The target is the bacterial single-stranded-DNA-specific exonuclease RecJ.

Target sequence, possibly a single domain: MTRVLTDRDTGDETLALYAPLDVLAWRYEQLEQAGYPVLVALELAENPGVDLHRACEMLGNGASVEDAVRILV

Starting antibody Fv, numbered sequentially along each chain: VH: QVQLVQSGAEVKKPGASVKVSCKASGYISTKDSIHWVRQAPGQRLEWMGWILIGYDLTRYSQKFQDRVTITRDTSTTTAYMELSSLRSEDTAVYYCALMRTATARLALDIWGQGTMVTVSS VL: DIVMTQSPDSLAVSLGERATINCKSSQSSYTPPLGKNVLAWYQQKPGQPPNLLIYWASTRYSGVPDRFSGSGSGTDFTLTISSLQAEDVAVYYCHQEYGSRSTFGGGTKVEIK

All structures and binding changes here are computed predictions, not laboratory measurements.

The first design makes the heavy-chain replacement T103N in CDR-H3, where Thr103 has no consistent contact with the target. With this replacement, the complex is predicted to be about as stable as before. Asn103 also stays clear of the target, which probably explains the indifference. Light-chain Ser100 loses its hydrogen bonds to the target's Glu43 and Leu39 backbone at no apparent cost. The starting design remains the best design so far.

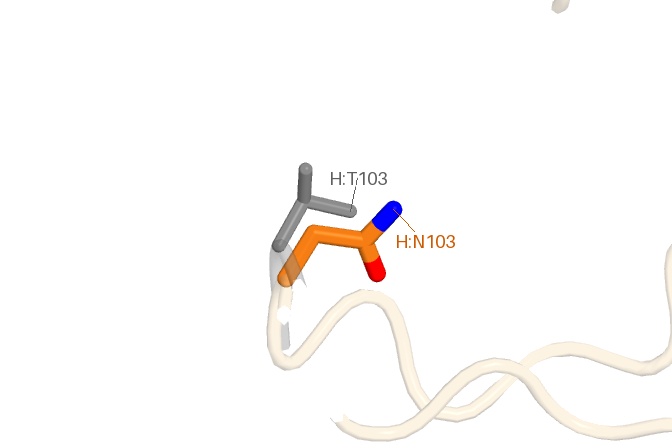
Heavy-chain T103N, with the old side chain gray and the new one orange; target residues, blue in these close-ups, are too distant to appear here. These views use one predicted model apiece and draw its polar contacts as dashes; the description keeps to bonds found in a majority of the models.

Heavy-chain K31Y changes a CDR-H1 lysine that rests against Gly35 and Pro37 in a target loop. The predicted outcome is a large loss of affinity, and the replacement is dropped. The variant cannot be placed reliably on the target, so its contacts are unknown. One possibility is that a broad, rigid ring cannot fit where the flexible lysine lies along the loop.

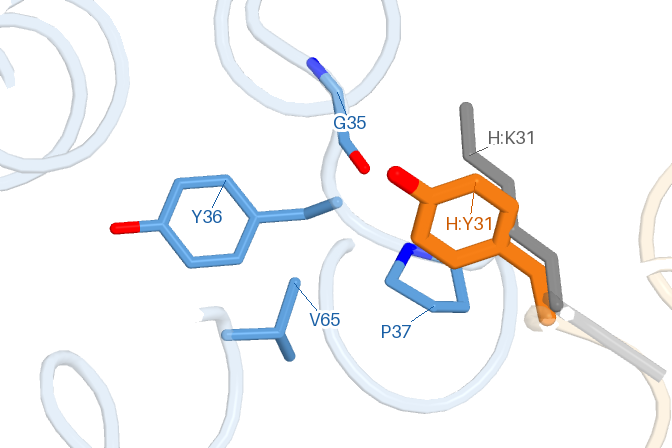
Heavy-chain K31Y, overlaid on the earlier pose beside target Gly35, Tyr36, Pro37 and Val65.

In CDR-H2, heavy-chain Y55L replaces a tyrosine that lies against the target's Pro37, Val65 and Glu66. The predicted effect is that binding gets weaker, so Tyr55 stays. No dependable binding arrangement emerges. Leucine has neither the flat ring nor the polar group of tyrosine, and a purely hydrocarbon side chain may be a poor match for this partly polar patch.

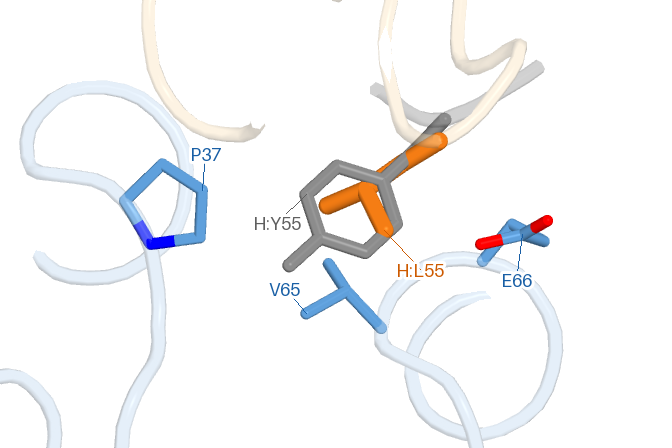
Heavy-chain Y55L, overlaid on the earlier pose beside target Pro37, Val65 and Glu66.

Light-chain K36R alters CDR-L1 at a lysine with no lasting target contact. The computed verdict is neutral for binding, and the best design so far is unchanged. The antibody shifts on the target, but Arg36 finds no steady partner either. Exchanging one positive side chain for another probably matters little when neither engages the target.

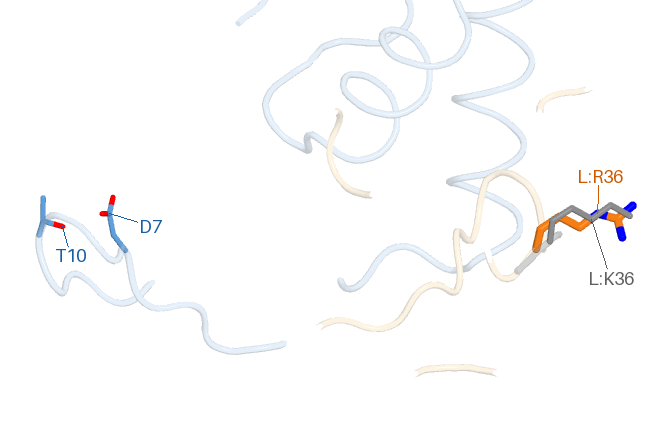
Light-chain K36R, shown with target Asp7 and Thr10.

Heavy-chain K31M returns to the lysine beside the target's Gly35 and Pro37. As a result of this replacement, affinity is predicted to fall, though less than with tyrosine, and Lys31 is retained. The variant's placement is too uncertain to read contacts from. Methionine is flexible and close to lysine in size, so bulk alone seems an incomplete explanation here. Losing the polar tip may also matter.

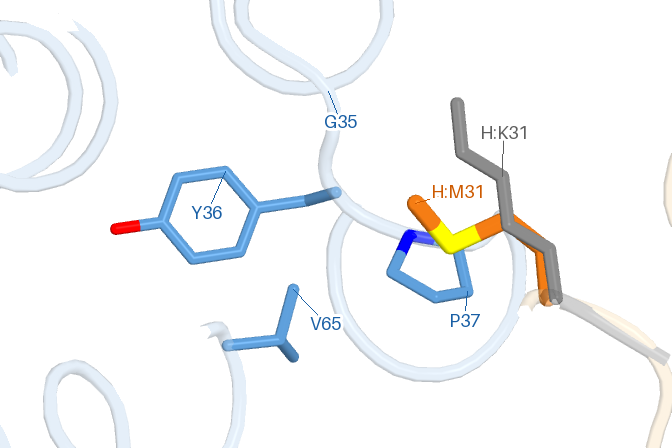
Heavy-chain K31M, overlaid on the earlier pose beside target Gly35, Tyr36, Pro37 and Val65.

The next design carries heavy-chain L106V in CDR-H3, where Leu106 nestles against the target's Val38 and Leu42. With valine here, the complex is expected to be less stable, and the replacement is set aside. The prediction settles on no trustworthy pose. Valine is shorter and branches closer to the backbone, so it plausibly fails to reach the hydrophobic helix surface that leucine covers.

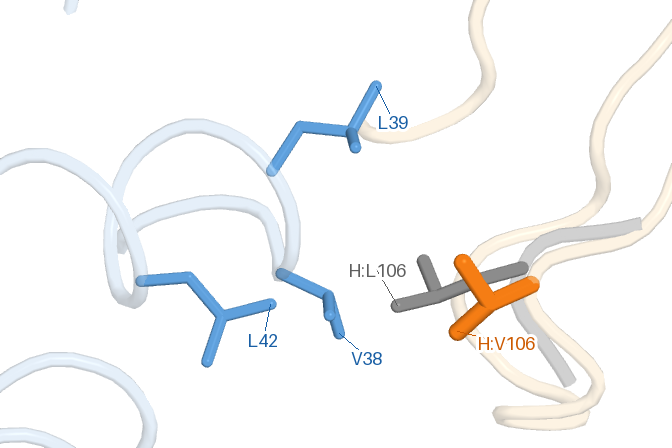
Heavy-chain L106V, overlaid on the earlier pose beside target Val38, Leu39 and Leu42.

Heavy-chain K31F puts phenylalanine in place of the lysine that meets the target's Gly35 and Pro37. A large loss of affinity is predicted, so the starting design remains the best design so far. Again the antibody cannot be positioned with confidence. Because phenylalanine and tyrosine fare similarly, the trouble probably lies in the ring they share and not in tyrosine's hydroxyl group.

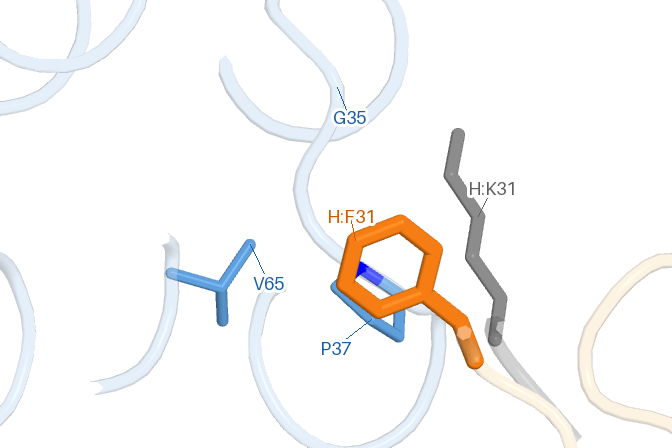
Heavy-chain K31F, overlaid on the earlier pose beside target Gly35, Pro37 and Val65.

Light-chain Y30E replaces a CDR-L1 tyrosine that makes no regular contact with the target. Modelled binding gets neither stronger nor weaker, and the replacement is not kept. Glu30 only grazes the target's Leu21, which offers its charge no partner. The pose shifts, the backbone of heavy-chain Asp56 gains a hydrogen bond to target Glu66, and light-chain Ser100 loses its bond to the target's Leu39 backbone. These changes may roughly cancel.

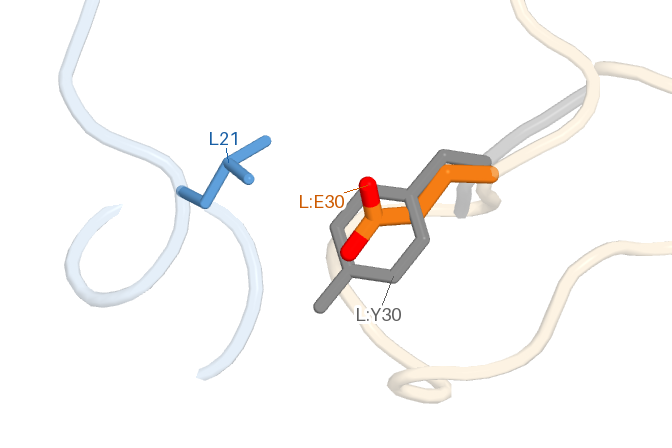
Light-chain Y30E, shown with target Leu21.

Heavy-chain K31N is another replacement of the lysine against the target's Gly35 and Pro37. It is predicted to be neutral for binding, and Lys31 stays. Asn31 touches Pro37 but not Gly35, while the backbone of heavy-chain Asp56 forms a hydrogen bond to target Glu66. A positive charge therefore seems unnecessary at position 31. Taken together, the variants suggest that it suits a slim or small polar side chain, tolerates a hydrophobic one poorly and an aromatic ring least of all.

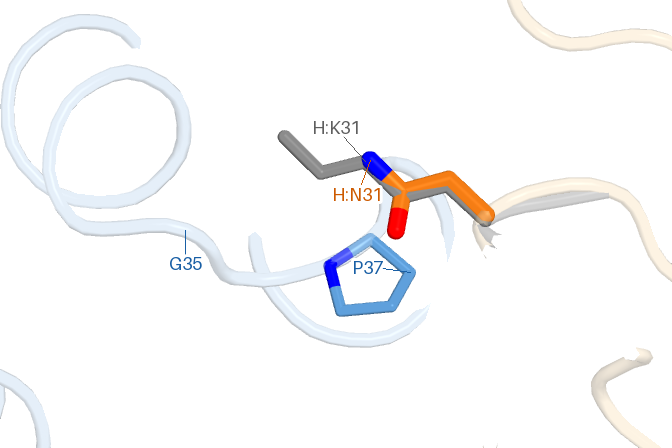
Heavy-chain K31N, shown with target Gly35 and Pro37.

In CDR-H3, heavy-chain T101D replaces a threonine that leans on the target's Val38. The replacement brings a large predicted gain in affinity, and this becomes the best design so far. Asp101 keeps the Val38 contact, adds one with Pro37 and forms a hydrogen bond to the backbone of Val38. That residue sits at the start of a helix, where backbone NH groups lack their usual partners within the helix. A short, negatively charged side chain is well suited to capping such a site, which probably accounts for the gain.

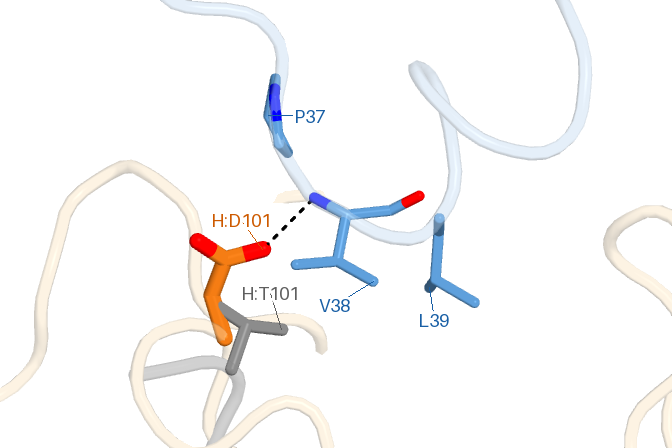
Heavy-chain T101D, shown with target Pro37, Val38 and Leu39.

With Asp101 carried forward, heavy-chain L57W replaces a CDR-H2 leucine that touches the target's Val69. The complex is predicted to become less stable, so Leu57 is retained. Trp57 still meets Val69, but the antibody shifts position. The larger ring gains no new partner, and accommodating it may disturb the fit of the surrounding interface.

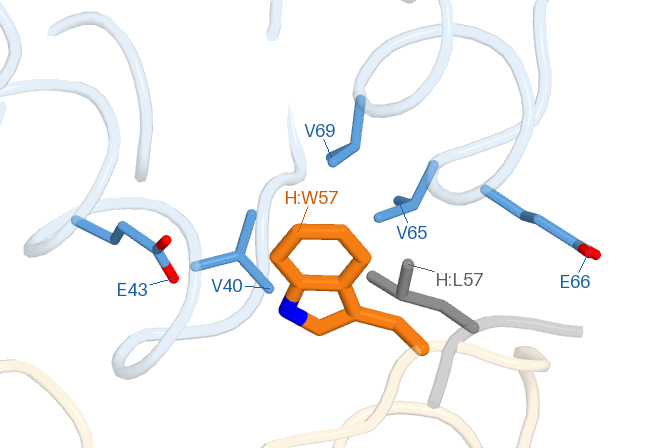
Heavy-chain L57W, shown with target Val40, Glu43, Val65, Glu66 and Val69.

Light-chain Y98R changes a CDR-L3 tyrosine that, in the best design so far, lies against the target's Arg3. The predicted outcome is a gain of affinity, and Arg98 joins Asp101 in the new best design so far. The arginine makes only glancing contact with target Glu46, and light-chain Tyr30 loses a contact it had acquired with target Leu21. These contacts do not readily explain the gain. Attraction to the acidic target surface may contribute, but no salt bridge is seen.

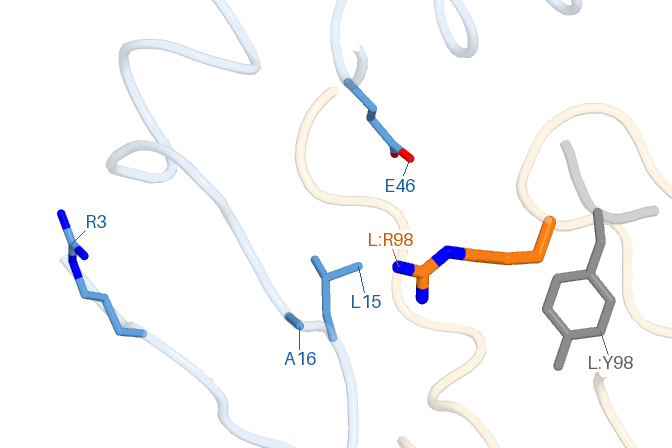
Light-chain Y98R, shown with target Arg3, Leu15, Ala16 and Glu46.

Heavy-chain Y55D revisits the CDR-H2 tyrosine, which by now rests only against the target's Val65. Binding is predicted to get stronger, and this becomes the best design so far. Asp55 touches target Val65 and Glu66 and forms hydrogen bonds to the backbone of both. Heavy-chain Leu52 also gains contact with Val65, and heavy-chain Leu57 with target Val40.

Val65 and Glu66 begin another helix, so this looks like a second helix cap, apparently worth the cost of placing a negative charge near Glu66. Leucine's side chain cannot make such bonds, which fits its poorer result, although it was tried in an earlier design.

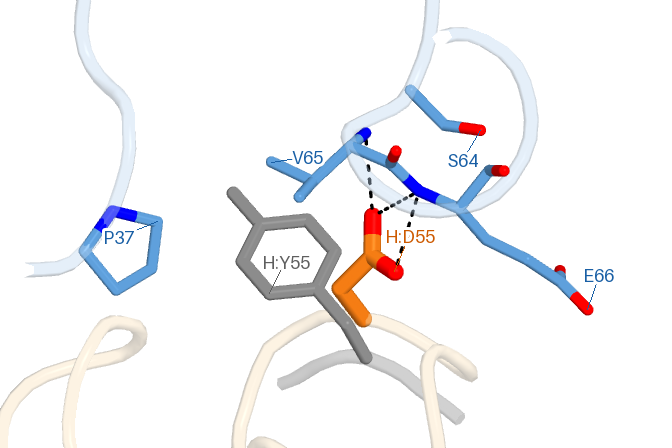
Heavy-chain Y55D, shown with target Pro37, Ser64, Val65 and Glu66.

Also in CDR-H2, heavy-chain R59K replaces an arginine that forms a salt bridge with the target's Glu43. The replacement is computed to be neutral for binding and is not adopted. Lys59 preserves the salt bridge, and heavy-chain Leu106 picks up contact with target Leu42. Arginine's particular shape does not appear to be needed here.

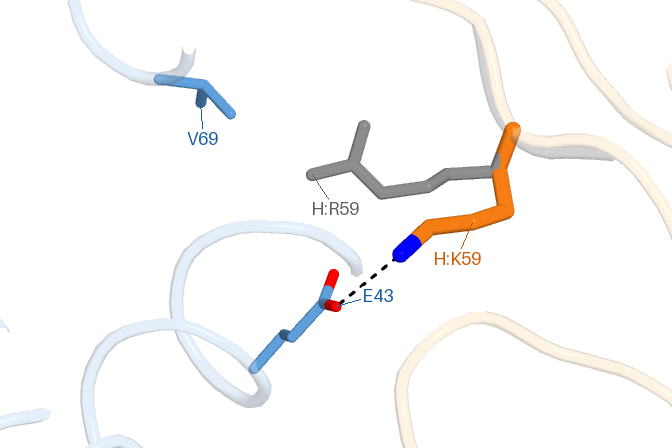
Heavy-chain R59K, shown with target Glu43 and Val69.

Heavy-chain A104F enlarges a CDR-H3 alanine that sits against the target's Val38. Predicted affinity is neither gained nor lost, and Ala104 stays. Phe104 touches the same valine without finding another steady partner. There seems to be room for a ring at this position, but little for the extra surface to grip.

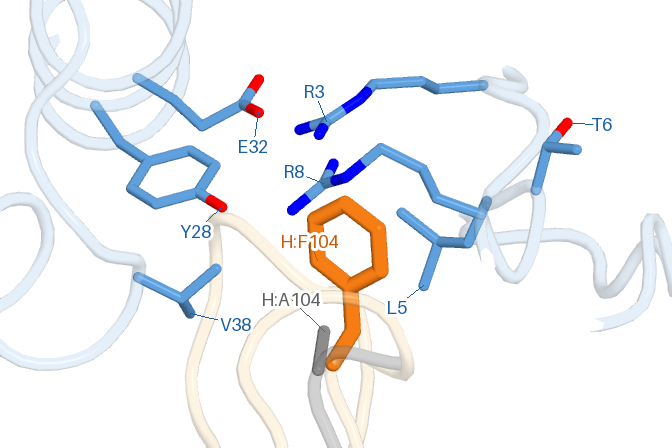
Heavy-chain A104F, shown with target residues including Arg3, Tyr28, Glu32 and Val38.

In CDR-L1, light-chain P32V replaces a proline in contact with the target's Leu21. The modelled complex is about as stable as before, so the best design so far is unchanged. Val32 makes the same contact with Leu21. A small nonpolar side chain seems sufficient here, without the backbone restraint that proline imposes.

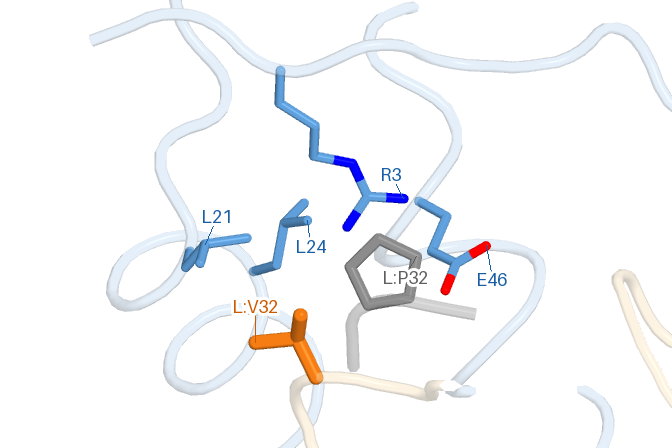
Light-chain P32V, shown with target Arg3, Leu21, Leu24 and Glu46.

Heavy-chain S33T adds a methyl group to a CDR-H1 serine that only brushes the target's Leu39. The prediction is a loss of affinity, and Ser33 is retained. Thr33 presses more fully against Leu39, and heavy-chain Leu106 gains contact with target Val38. However, heavy-chain Asp55 loses its snug fit against target Val65, and heavy-chain Leu57 parts from target Val40. The methyl group may act as a wedge, improving its own contact while loosening CDR-H2.

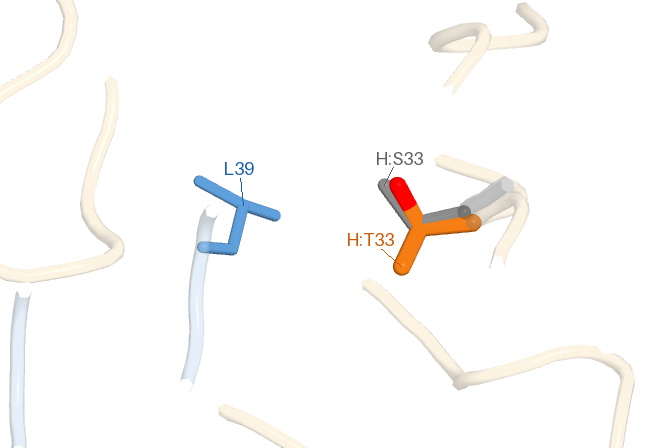
Heavy-chain S33T, shown with target Leu39.

Heavy-chain R59N exchanges the arginine paired with the target's Glu43 for a shorter, uncharged residue. Binding is expected to be neither stronger nor weaker, and Arg59 stays. Asn59 has no consistent target contact, so the salt bridge disappears without an evident penalty. Since arginine, lysine and asparagine perform alike, this charge pair probably contributes little, as is common when water competes for both partners.

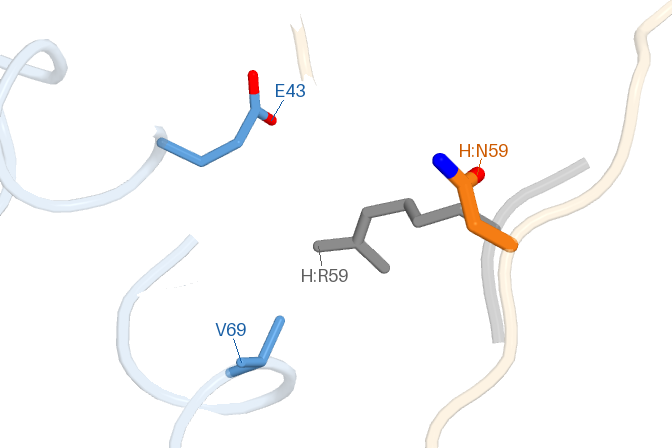
Heavy-chain R59N, shown with target Glu43 and Val69.

The best design overall combines heavy-chain T101D and Y55D with light-chain Y98R. It is predicted to bind far better than the starting design, and its interface is modelled with confidence.

Its sequence is: VH: QVQLVQSGAEVKKPGASVKVSCKASGYISTKDSIHWVRQAPGQRLEWMGWILIGDDLTRYSQKFQDRVTITRDTSTTTAYMELSSLRSEDTAVYYCALMRDATARLALDIWGQGTMVTVSS VL: DIVMTQSPDSLAVSLGERATINCKSSQSSYTPPLGKNVLAWYQQKPGQPPNLLIYWASTRYSGVPDRFSGSGSGTDFTLTISSLQAEDVAVYYCHQERGSRSTFGGGTKVEIK

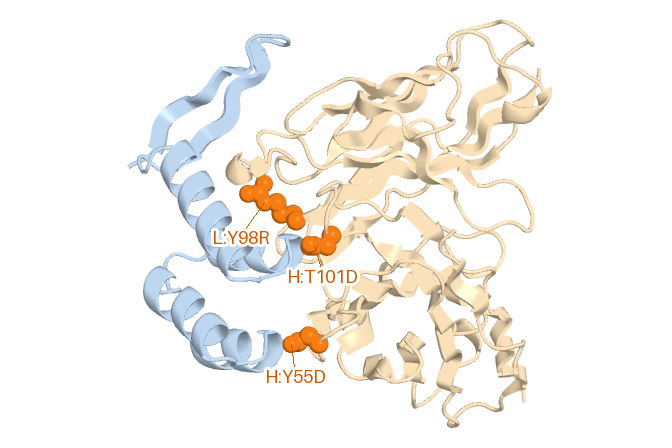
The whole final complex, with the target pale blue, the antibody pale orange and the side chains that differ from the start as orange spheres.

Against this target, the predictions favor short hydrogen-bond acceptors at the starts of two helices. Heavy-chain Asp101 bonds to the target's Val38 backbone and gives the largest predicted gain, while heavy-chain Asp55 bonds to the backbone of Val65 and Glu66. Arginine is also favored over tyrosine at light-chain position 98, near target Glu46, for less certain reasons.

Around these anchors, the modelled interface relies largely on nonpolar contact. Heavy-chain Trp50, Met99 and Leu106 surround the target's Leu39, heavy-chain Leu52 meets Pro37 and Val65, and heavy-chain Leu57 reaches Val40 and Val69. Light-chain Pro33 and Leu34 cover the target's Tyr28 and Leu42. Of these antibody positions, only 57 and 106 were varied, and both favor leucine over the alternative tried.

The predictions favor keeping heavy-chain position 31 polar, as lysine or asparagine, and position 33 as small as serine. In the heavy chain, they argue against aromatic rings or methionine at 31, threonine at 33, leucine at 55, tryptophan at 57 and valine at 106. Heavy-chain positions 59, 103 and 104 and light-chain positions 30, 32 and 36 tolerate the replacements tried. Overall, the predictions reward satisfying the target's exposed backbone while preserving the hydrophobic fit, and give no reward for added bulk alone.